The target was a nucleoside-diphosphate sugar epimerase from Paenibacillus, possibly a single domain of it: MQNRSNYESLVESEDTLVNRIETCSETIDAVLQMLFKKDGPIHLPTVREIAAAMHEVQVKLERELLLVRIEKRLTARYMDSKPIVD

The starting design was a 70-residue minibinder with two helices: SDIERARRQAERKRQAARDGLAFLKEVRRFYVANGKDTPESRKILDEIEEILQGFLRFAEELLAIIDRLS

Co-folded model of the target and the binder:
Amino acid sequence: MQNRSNYESLVESEDTLVNRIETCSETIDAVLQMLFKKDGPIHLPTVREIAAAMHEVQVKLERELLLVRIEKRLTARYMDSKPIVD
Amino acid sequence: SDIERARRQAERKRQAARDGLAFLKEVRRFYVANGKDTPESRKILDEIEEILQGFLRFAEELLAIIDRLS
Repeated sequence: MQNRSNYESLVESEDTLVNRIETCSETIDAVLQMLFKKDGPIHLPTVREIAAAMHEVQVKLERELLLVRIEKRLTARYMDSKPIVD
Repeated sequence: SDIERARRQAERKRQAARDGLAFLKEVRRFYVANGKDTPESRKILDEIEEILQGFLRFAEELLAIIDRLS
């Protein structure tokens, strides 16, 4: 019972991390698209700063996601190795 | 499987990094064509390219880890 609850928490964490990472990717893309502005005040060093900051966030989240996936796999294997008594 | 899903997601990240690098080549062409290519703008675009290359390398690292787990 506790292992099933832990597994479900890990699945929820995984889903949240995937969504956060997708948001970072969309933000990076939107910021890079601003480089195509023909007219208007685009401050290139600011675009670089935003891209670098979003990359750092994304790397952190991807590492967390990998750890969650490893823990999810280990939890599932533990639950599978336990006998089920009717 | 969870490993297959993780692999597909990491492969999509690798492809997104490659697409971003290709997009930056189009930005450079646009800058030349529109008189925006200066030493200053080129330096910043080079720095943005380095960020995208780091993202590509990280995606490749993720794939290598996933291969070891599978």

The site was largely helical. Target Leu32, Leu35, Phe36 and Leu44 formed a hydrophobic patch, while target Arg48, His55, Glu62, Arg69 and Arg73 lay along a more polar stretch. Nothing was measured at the bench: all structures and effects on binding were computed.

## Variant 1: R5N/I51R

Binder Arg5 formed a salt bridge with target Glu14, close to the like charges of Arg69 and Lys72. Binder Ile51 rested on target Ala51, Ala52 and His55. The prediction placed R5N/I51R below the starting design, which remained the lead. No reliable complex emerged. A lost salt bridge or a long charged side chain against two alanines could have been responsible.

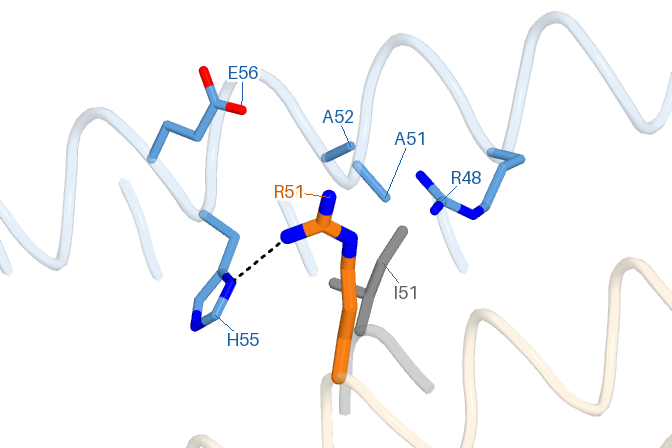
I51R near target Arg48, Ala51, Ala52 and His55, with the old side chain gray, the new one orange and target residues blue. Dashes in these pictures mark polar contacts in a single prediction; the discussion ignores those that don't recur across predictions.

## Variant 2: K13N/V27M

On helix 1, binder Lys13 paired with target Glu62, and binder Val27 touched target Leu35 and Phe36. The variant was predicted to bind more loosely than the current lead and was dropped. Its placement on the target was uncertain, and neither mutation could be blamed separately.

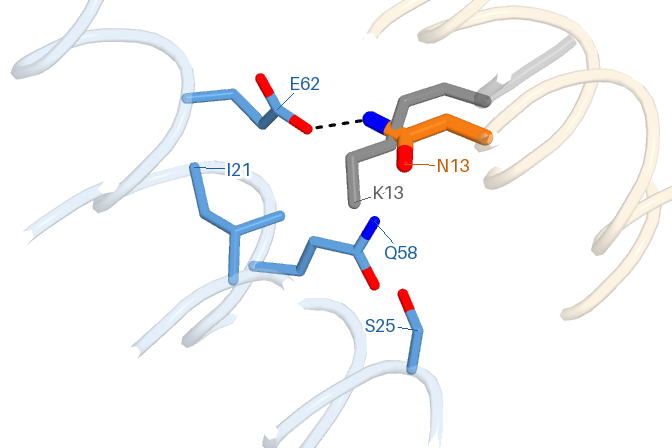
K13N with target Ile21, Ser25, Gln58 and Glu62.

## Variant 3: E47Q

Binder Glu47, on helix 2, lay against target Arg48 in a salt bridge. With E47Q, the binder was expected to engage the target more readily, and it became the current lead. Gln47 kept the packing and hydrogen-bonded to Arg48. A neutral partner apparently suited this arginine, though the contacts did not explain why it beat a charge pair.

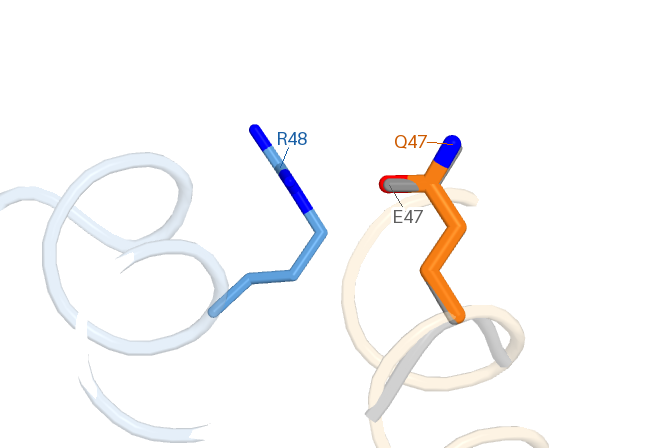
E47Q beside target Arg48.

## Variant 4: I48W

Binder Ile48, on helix 2, sat against target Leu35 and Arg48. I48W severely impaired modelled binding and was discarded. No dependable binding mode was found, probably because the indole was too large for the space isoleucine had filled.

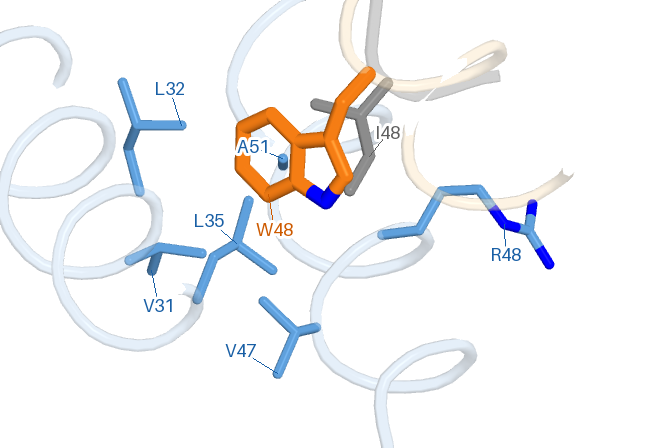
I48W among target Leu32, Leu35, Val47 and Arg48.

## Variant 5: Q47H

Binder Gln47 both touched and hydrogen-bonded to target Arg48. With Q47H, the computed association seemed to deteriorate, so glutamine stayed. His47 still leaned on the arginine but made no hydrogen bond, suggesting that packing alone was less useful here.

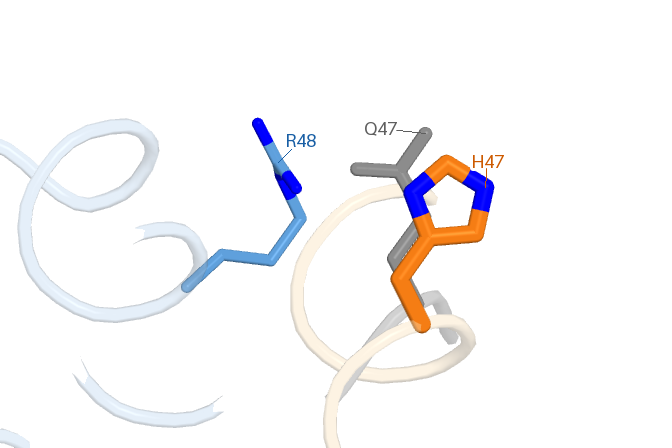
Q47H beside target Arg48.

## Variant 6: V27W

Binder Val27 met the hydrophobic patch at target Leu35 and Phe36. With V27W applied, predicted binding was greatly reduced, and valine was kept. The complex could not be modelled with confidence. Tryptophan presumably crowded a closely fitted surface, as methionine may have done in variant 2.

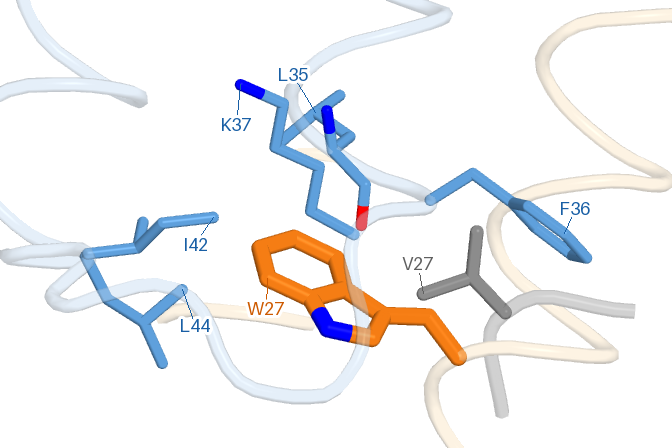
V27W with target Leu35, Phe36, Ile42 and Leu44.

## Variant 7: F55L

In the current lead, Phe55 on helix 2 contacted target His55. F55L was computed to be level with the lead and was not carried forward. Leu55 touched the same histidine, so an aromatic ring appeared unnecessary.

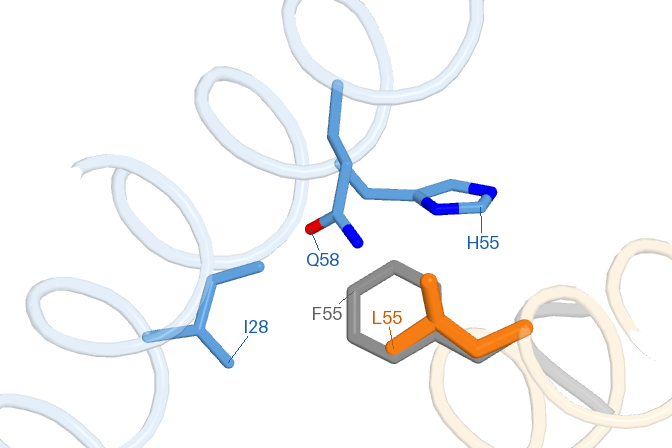
F55L with target Ile28, His55 and Gln58.

## Variant 8: G20R

Binder Gly20, on helix 1, had no consistent contact with the target. G20R gave a far tighter predicted binder, which became the current lead. Arg20 formed a salt bridge with target Asp29, hydrogen-bonded to the side chain and backbone of Ser25, and lay against Leu32. Arginine likely fitted because its long stem could cover nonpolar surface while its charged tip reached polar partners. Replacing glycine may also have steadied the helix.

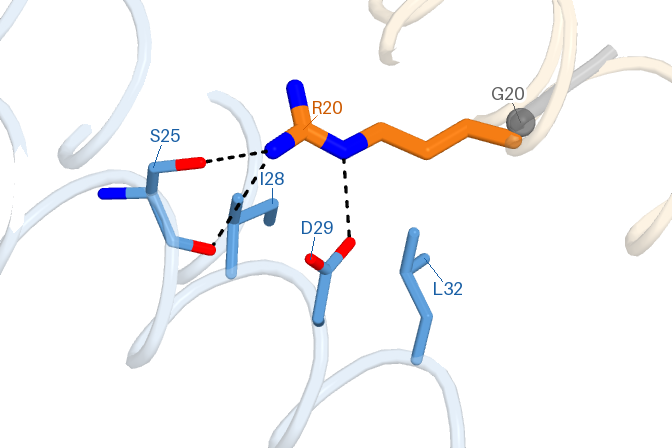
G20R with target Ser25, Ile28, Asp29 and Leu32.

## Variant 9: V27I/L52Y

Binder Val27 touched target Leu35 and Phe36, while Leu52, on binder helix 2, touched target Leu32. The variant was expected to bind about as before, and the lead stood. Ile27 additionally reached Leu32. Tyr52 contacted target Ile28, Leu32 and Ala51 and hydrogen-bonded to the Ile28 backbone. Binder Leu45 lost target Leu35, possibly offsetting these gains.

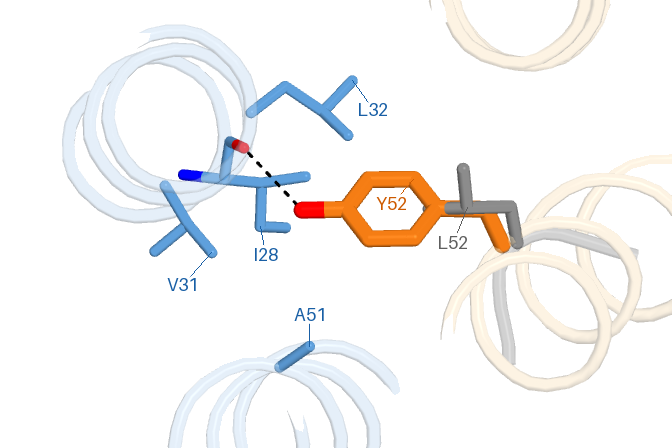
L52Y with target Ile28, Val31, Leu32 and Ala51.

## Variant 10: I3V/F23Q

On helix 1, binder Ile3 rested on target Arg73, and binder Phe23 covered target Leu32, Gln33 and Phe36. I3V/F23Q hardly moved predicted binding and was not kept. Val3 only grazed Arg73, while Gln23 retained Phe36 and hydrogen-bonded to Gln33. Binder Tyr31 lost its bond to the target Leu35 backbone, so gains and losses may have cancelled.

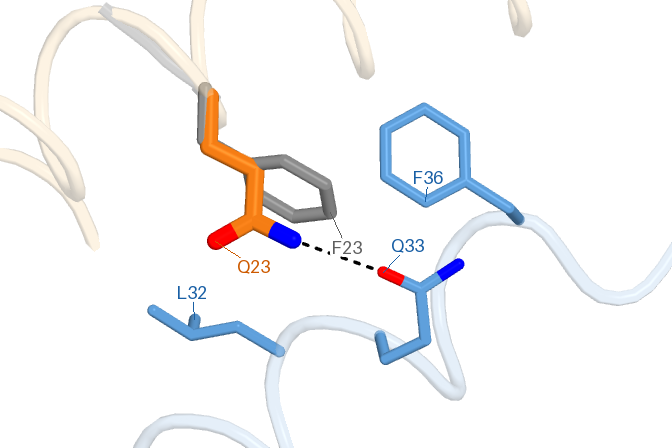
F23Q with target Leu32, Gln33 and Phe36.

## Variant 11: I3Q/L62N

Binder Ile3 contacted target Arg73, and Leu62, on binder helix 2, contacted target Glu62. With I3Q/L62N, the modelled association seemed to hold, leaving the lead unchanged. Both new side chains merely brushed the target. Either the original contacts mattered little or new packing elsewhere, such as binder Phe58 on target Arg63, compensated.

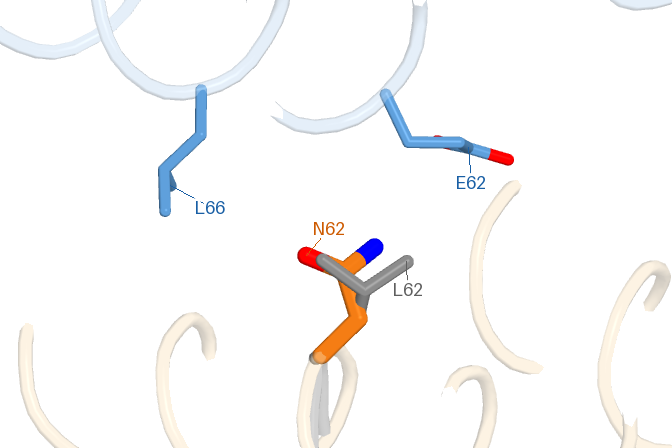
L62N with target Glu62 and Leu66.

## Variant 12: F30Y

Binder Phe30, late in helix 1, lay against target Phe36 and loop residue Lys38. With F30Y applied, predicted binding was roughly maintained, and the mutation was set aside. Tyr30 kept only Phe36, and binder Lys36 lost its hydrogen bond to the target Lys37 backbone. The added hydroxyl apparently offered nothing useful.

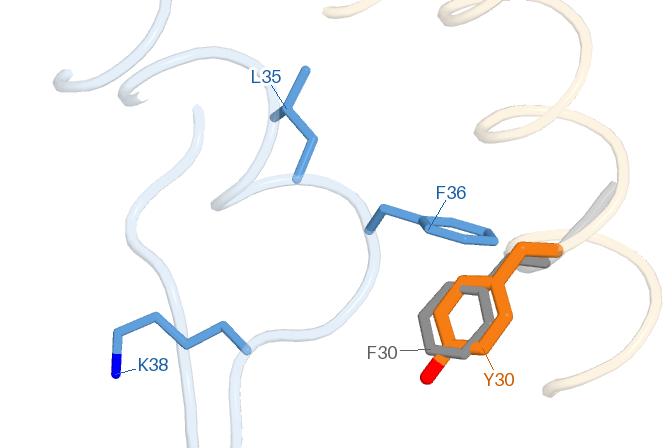
F30Y with target Leu35, Phe36 and Lys38.

## Variant 13: L62D/L69M

Binder Leu62 touched target Glu62, and the backbone of binder Leu69 hydrogen-bonded to target Arg73. The calculation put L62D/L69M alongside the current lead, which was retained. In place of those contacts, Asp62 formed a salt bridge with target Arg63, and Met69 met target Ile70. This end of helix 2 seemed tolerant of different chemistries.

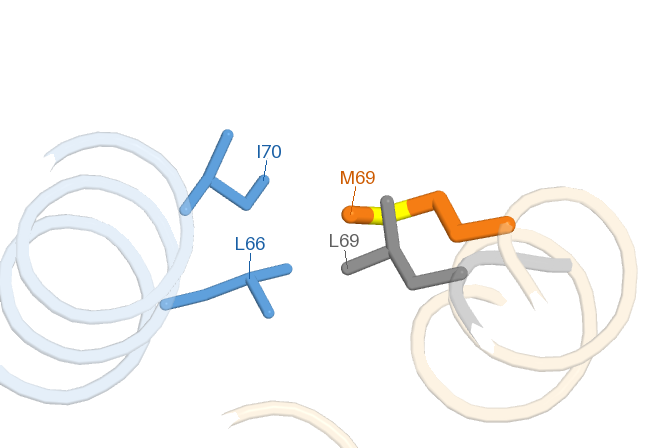
L69M with target Leu66 and Ile70.

## Variant 14: D46N

Binder Asp46, on helix 2, had no regular partner on the target. D46N was predicted to bind about as tightly as the lead and was not adopted. Asn46 found no partner either, which probably explained why removing the charge mattered so little.

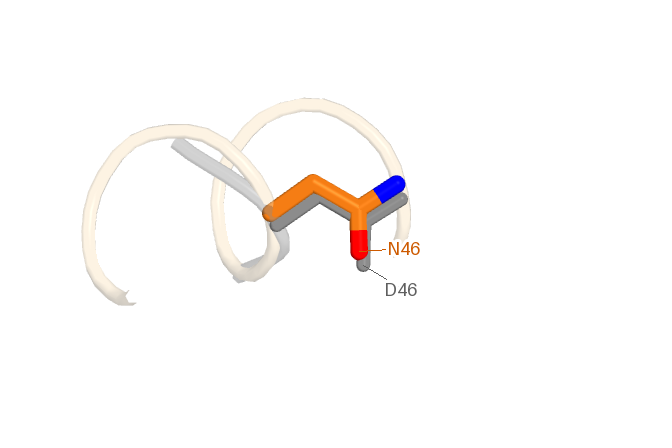
D46N, with no target residue near enough to be drawn.

## Variant 15: R20G/F30Y

Binder Arg20 engaged target Ser25, Asp29 and Leu32, and binder Phe30 touched target Phe36 and Lys38. The variant was expected to bind far less readily and was rejected. Gly20 lost all the arginine's contacts, while Tyr30 kept Phe36. Since F30Y alone had been neutral, the drop most likely came from removing Arg20.

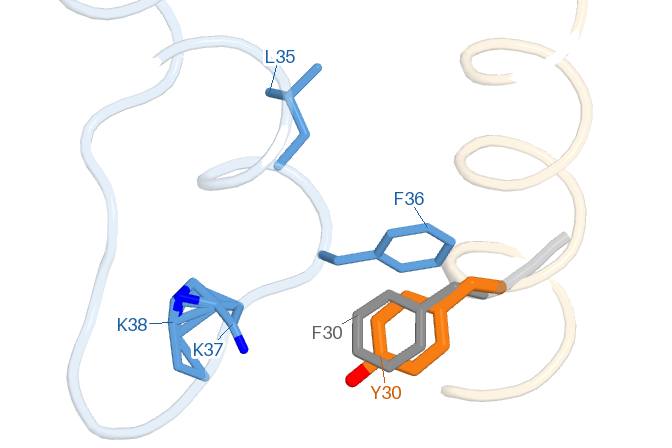
F30Y with target Leu35, Phe36, Lys37 and Lys38.

## Variant 16: L24E

Binder Leu24, on helix 1, only skimmed target Leu35. L24E left computed binding essentially unmoved and was not kept. Glu24 made no lasting target contact, and binder Leu45 lost Leu35. The position appeared peripheral enough to accept a charge.

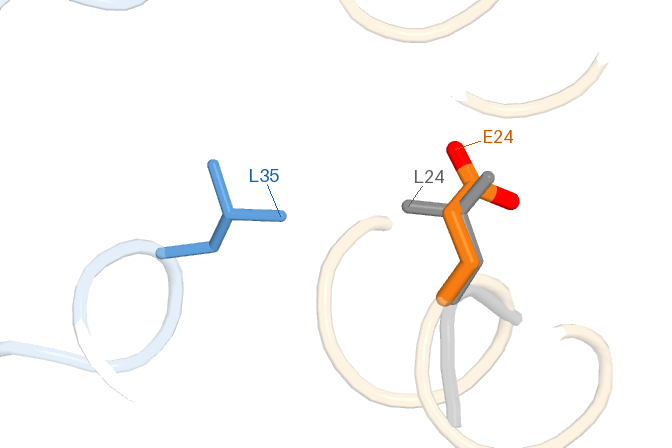
L24E near target Leu35.

## Variant 17: K13A/F23V

In the current lead, Lys13 leaned on target Glu62 without the earlier salt bridge, and binder Phe23 covered target Leu32, Gln33 and Phe36. With K13A/F23V, the predicted association seemed to improve, making this the current lead. Ala13 scarcely reached Glu62, and Val23 kept only Phe36. Binder Asp2 gained packing against target Arg69 and Lys72 and a hydrogen bond to the Arg73 backbone, while binder Ala6 and Gln9 lost Arg69. Smaller side chains may have let helix 1 settle differently, but neither mutation was tested alone.

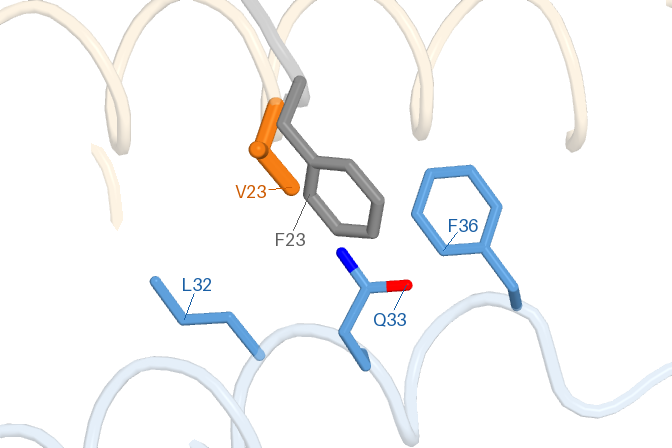
F23V with target Leu32, Gln33 and Phe36.

## Variant 18: L24I

Binder Leu24 remained in marginal contact with target Leu35. With L24I applied, modelled binding was about the same, and leucine stayed. Ile24 touched Leu35 just as lightly, again suggesting a minor position.

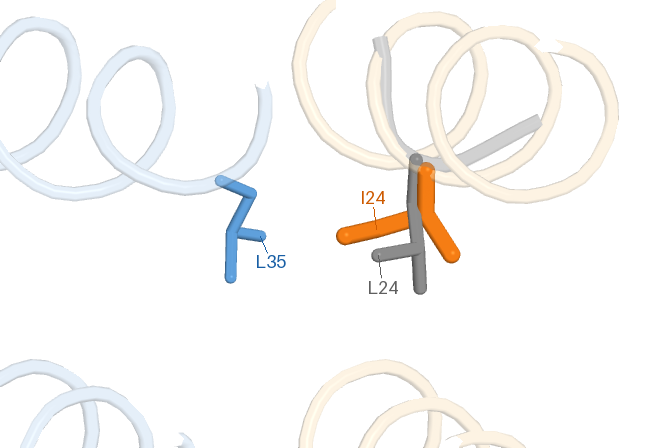
L24I near target Leu35.

## Best design and target preferences

The best design was variant 17, which carried K13A/G20R/F23V/E47Q and was predicted to bind far better than the start: SDIERARRQAERARQAARDRLAVLKEVRRFYVANGKDTPESRKILDQIEEILQGFLRFAEELLAIIDRLS

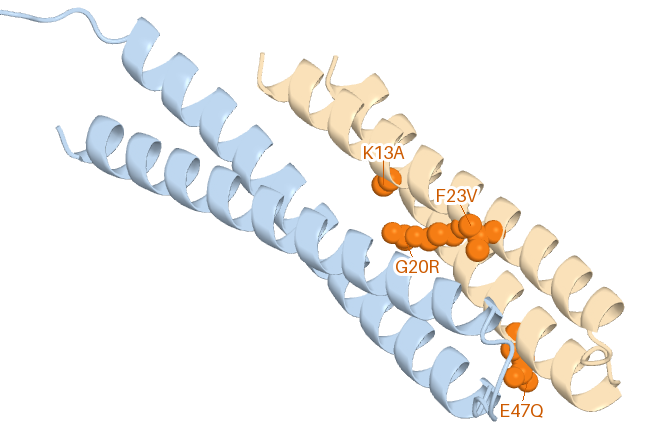
The final complex, with the target pale blue, the binder pale orange and side chains that differ from the start as orange spheres.

The predictions most strongly favored arginine at binder position 20. In the confidently modelled final complex, it paired with target Asp29, hydrogen-bonded to Ser25, His55 and Gln58, and lay over Ile28 and Leu32. Opposite target Arg48, they favored glutamine at binder position 47 over glutamate or histidine. The small binder residues Ala13 and Val23 were favored as a pair.

Around target Leu35, the predictions favored compact, branched hydrophobic side chains at binder positions 27 and 48, with binder Phe30 and Tyr31 packing nearby. Binder positions 3, 24, 46, 55, 62 and 69 tolerated the replacements tried, and extra contacts did not always raise predicted affinity. The changes to avoid, by these predictions, were tryptophan at 27 or 48 and glycine at 20, followed by histidine at 47 and the combinations R5N/I51R and K13N/V27M.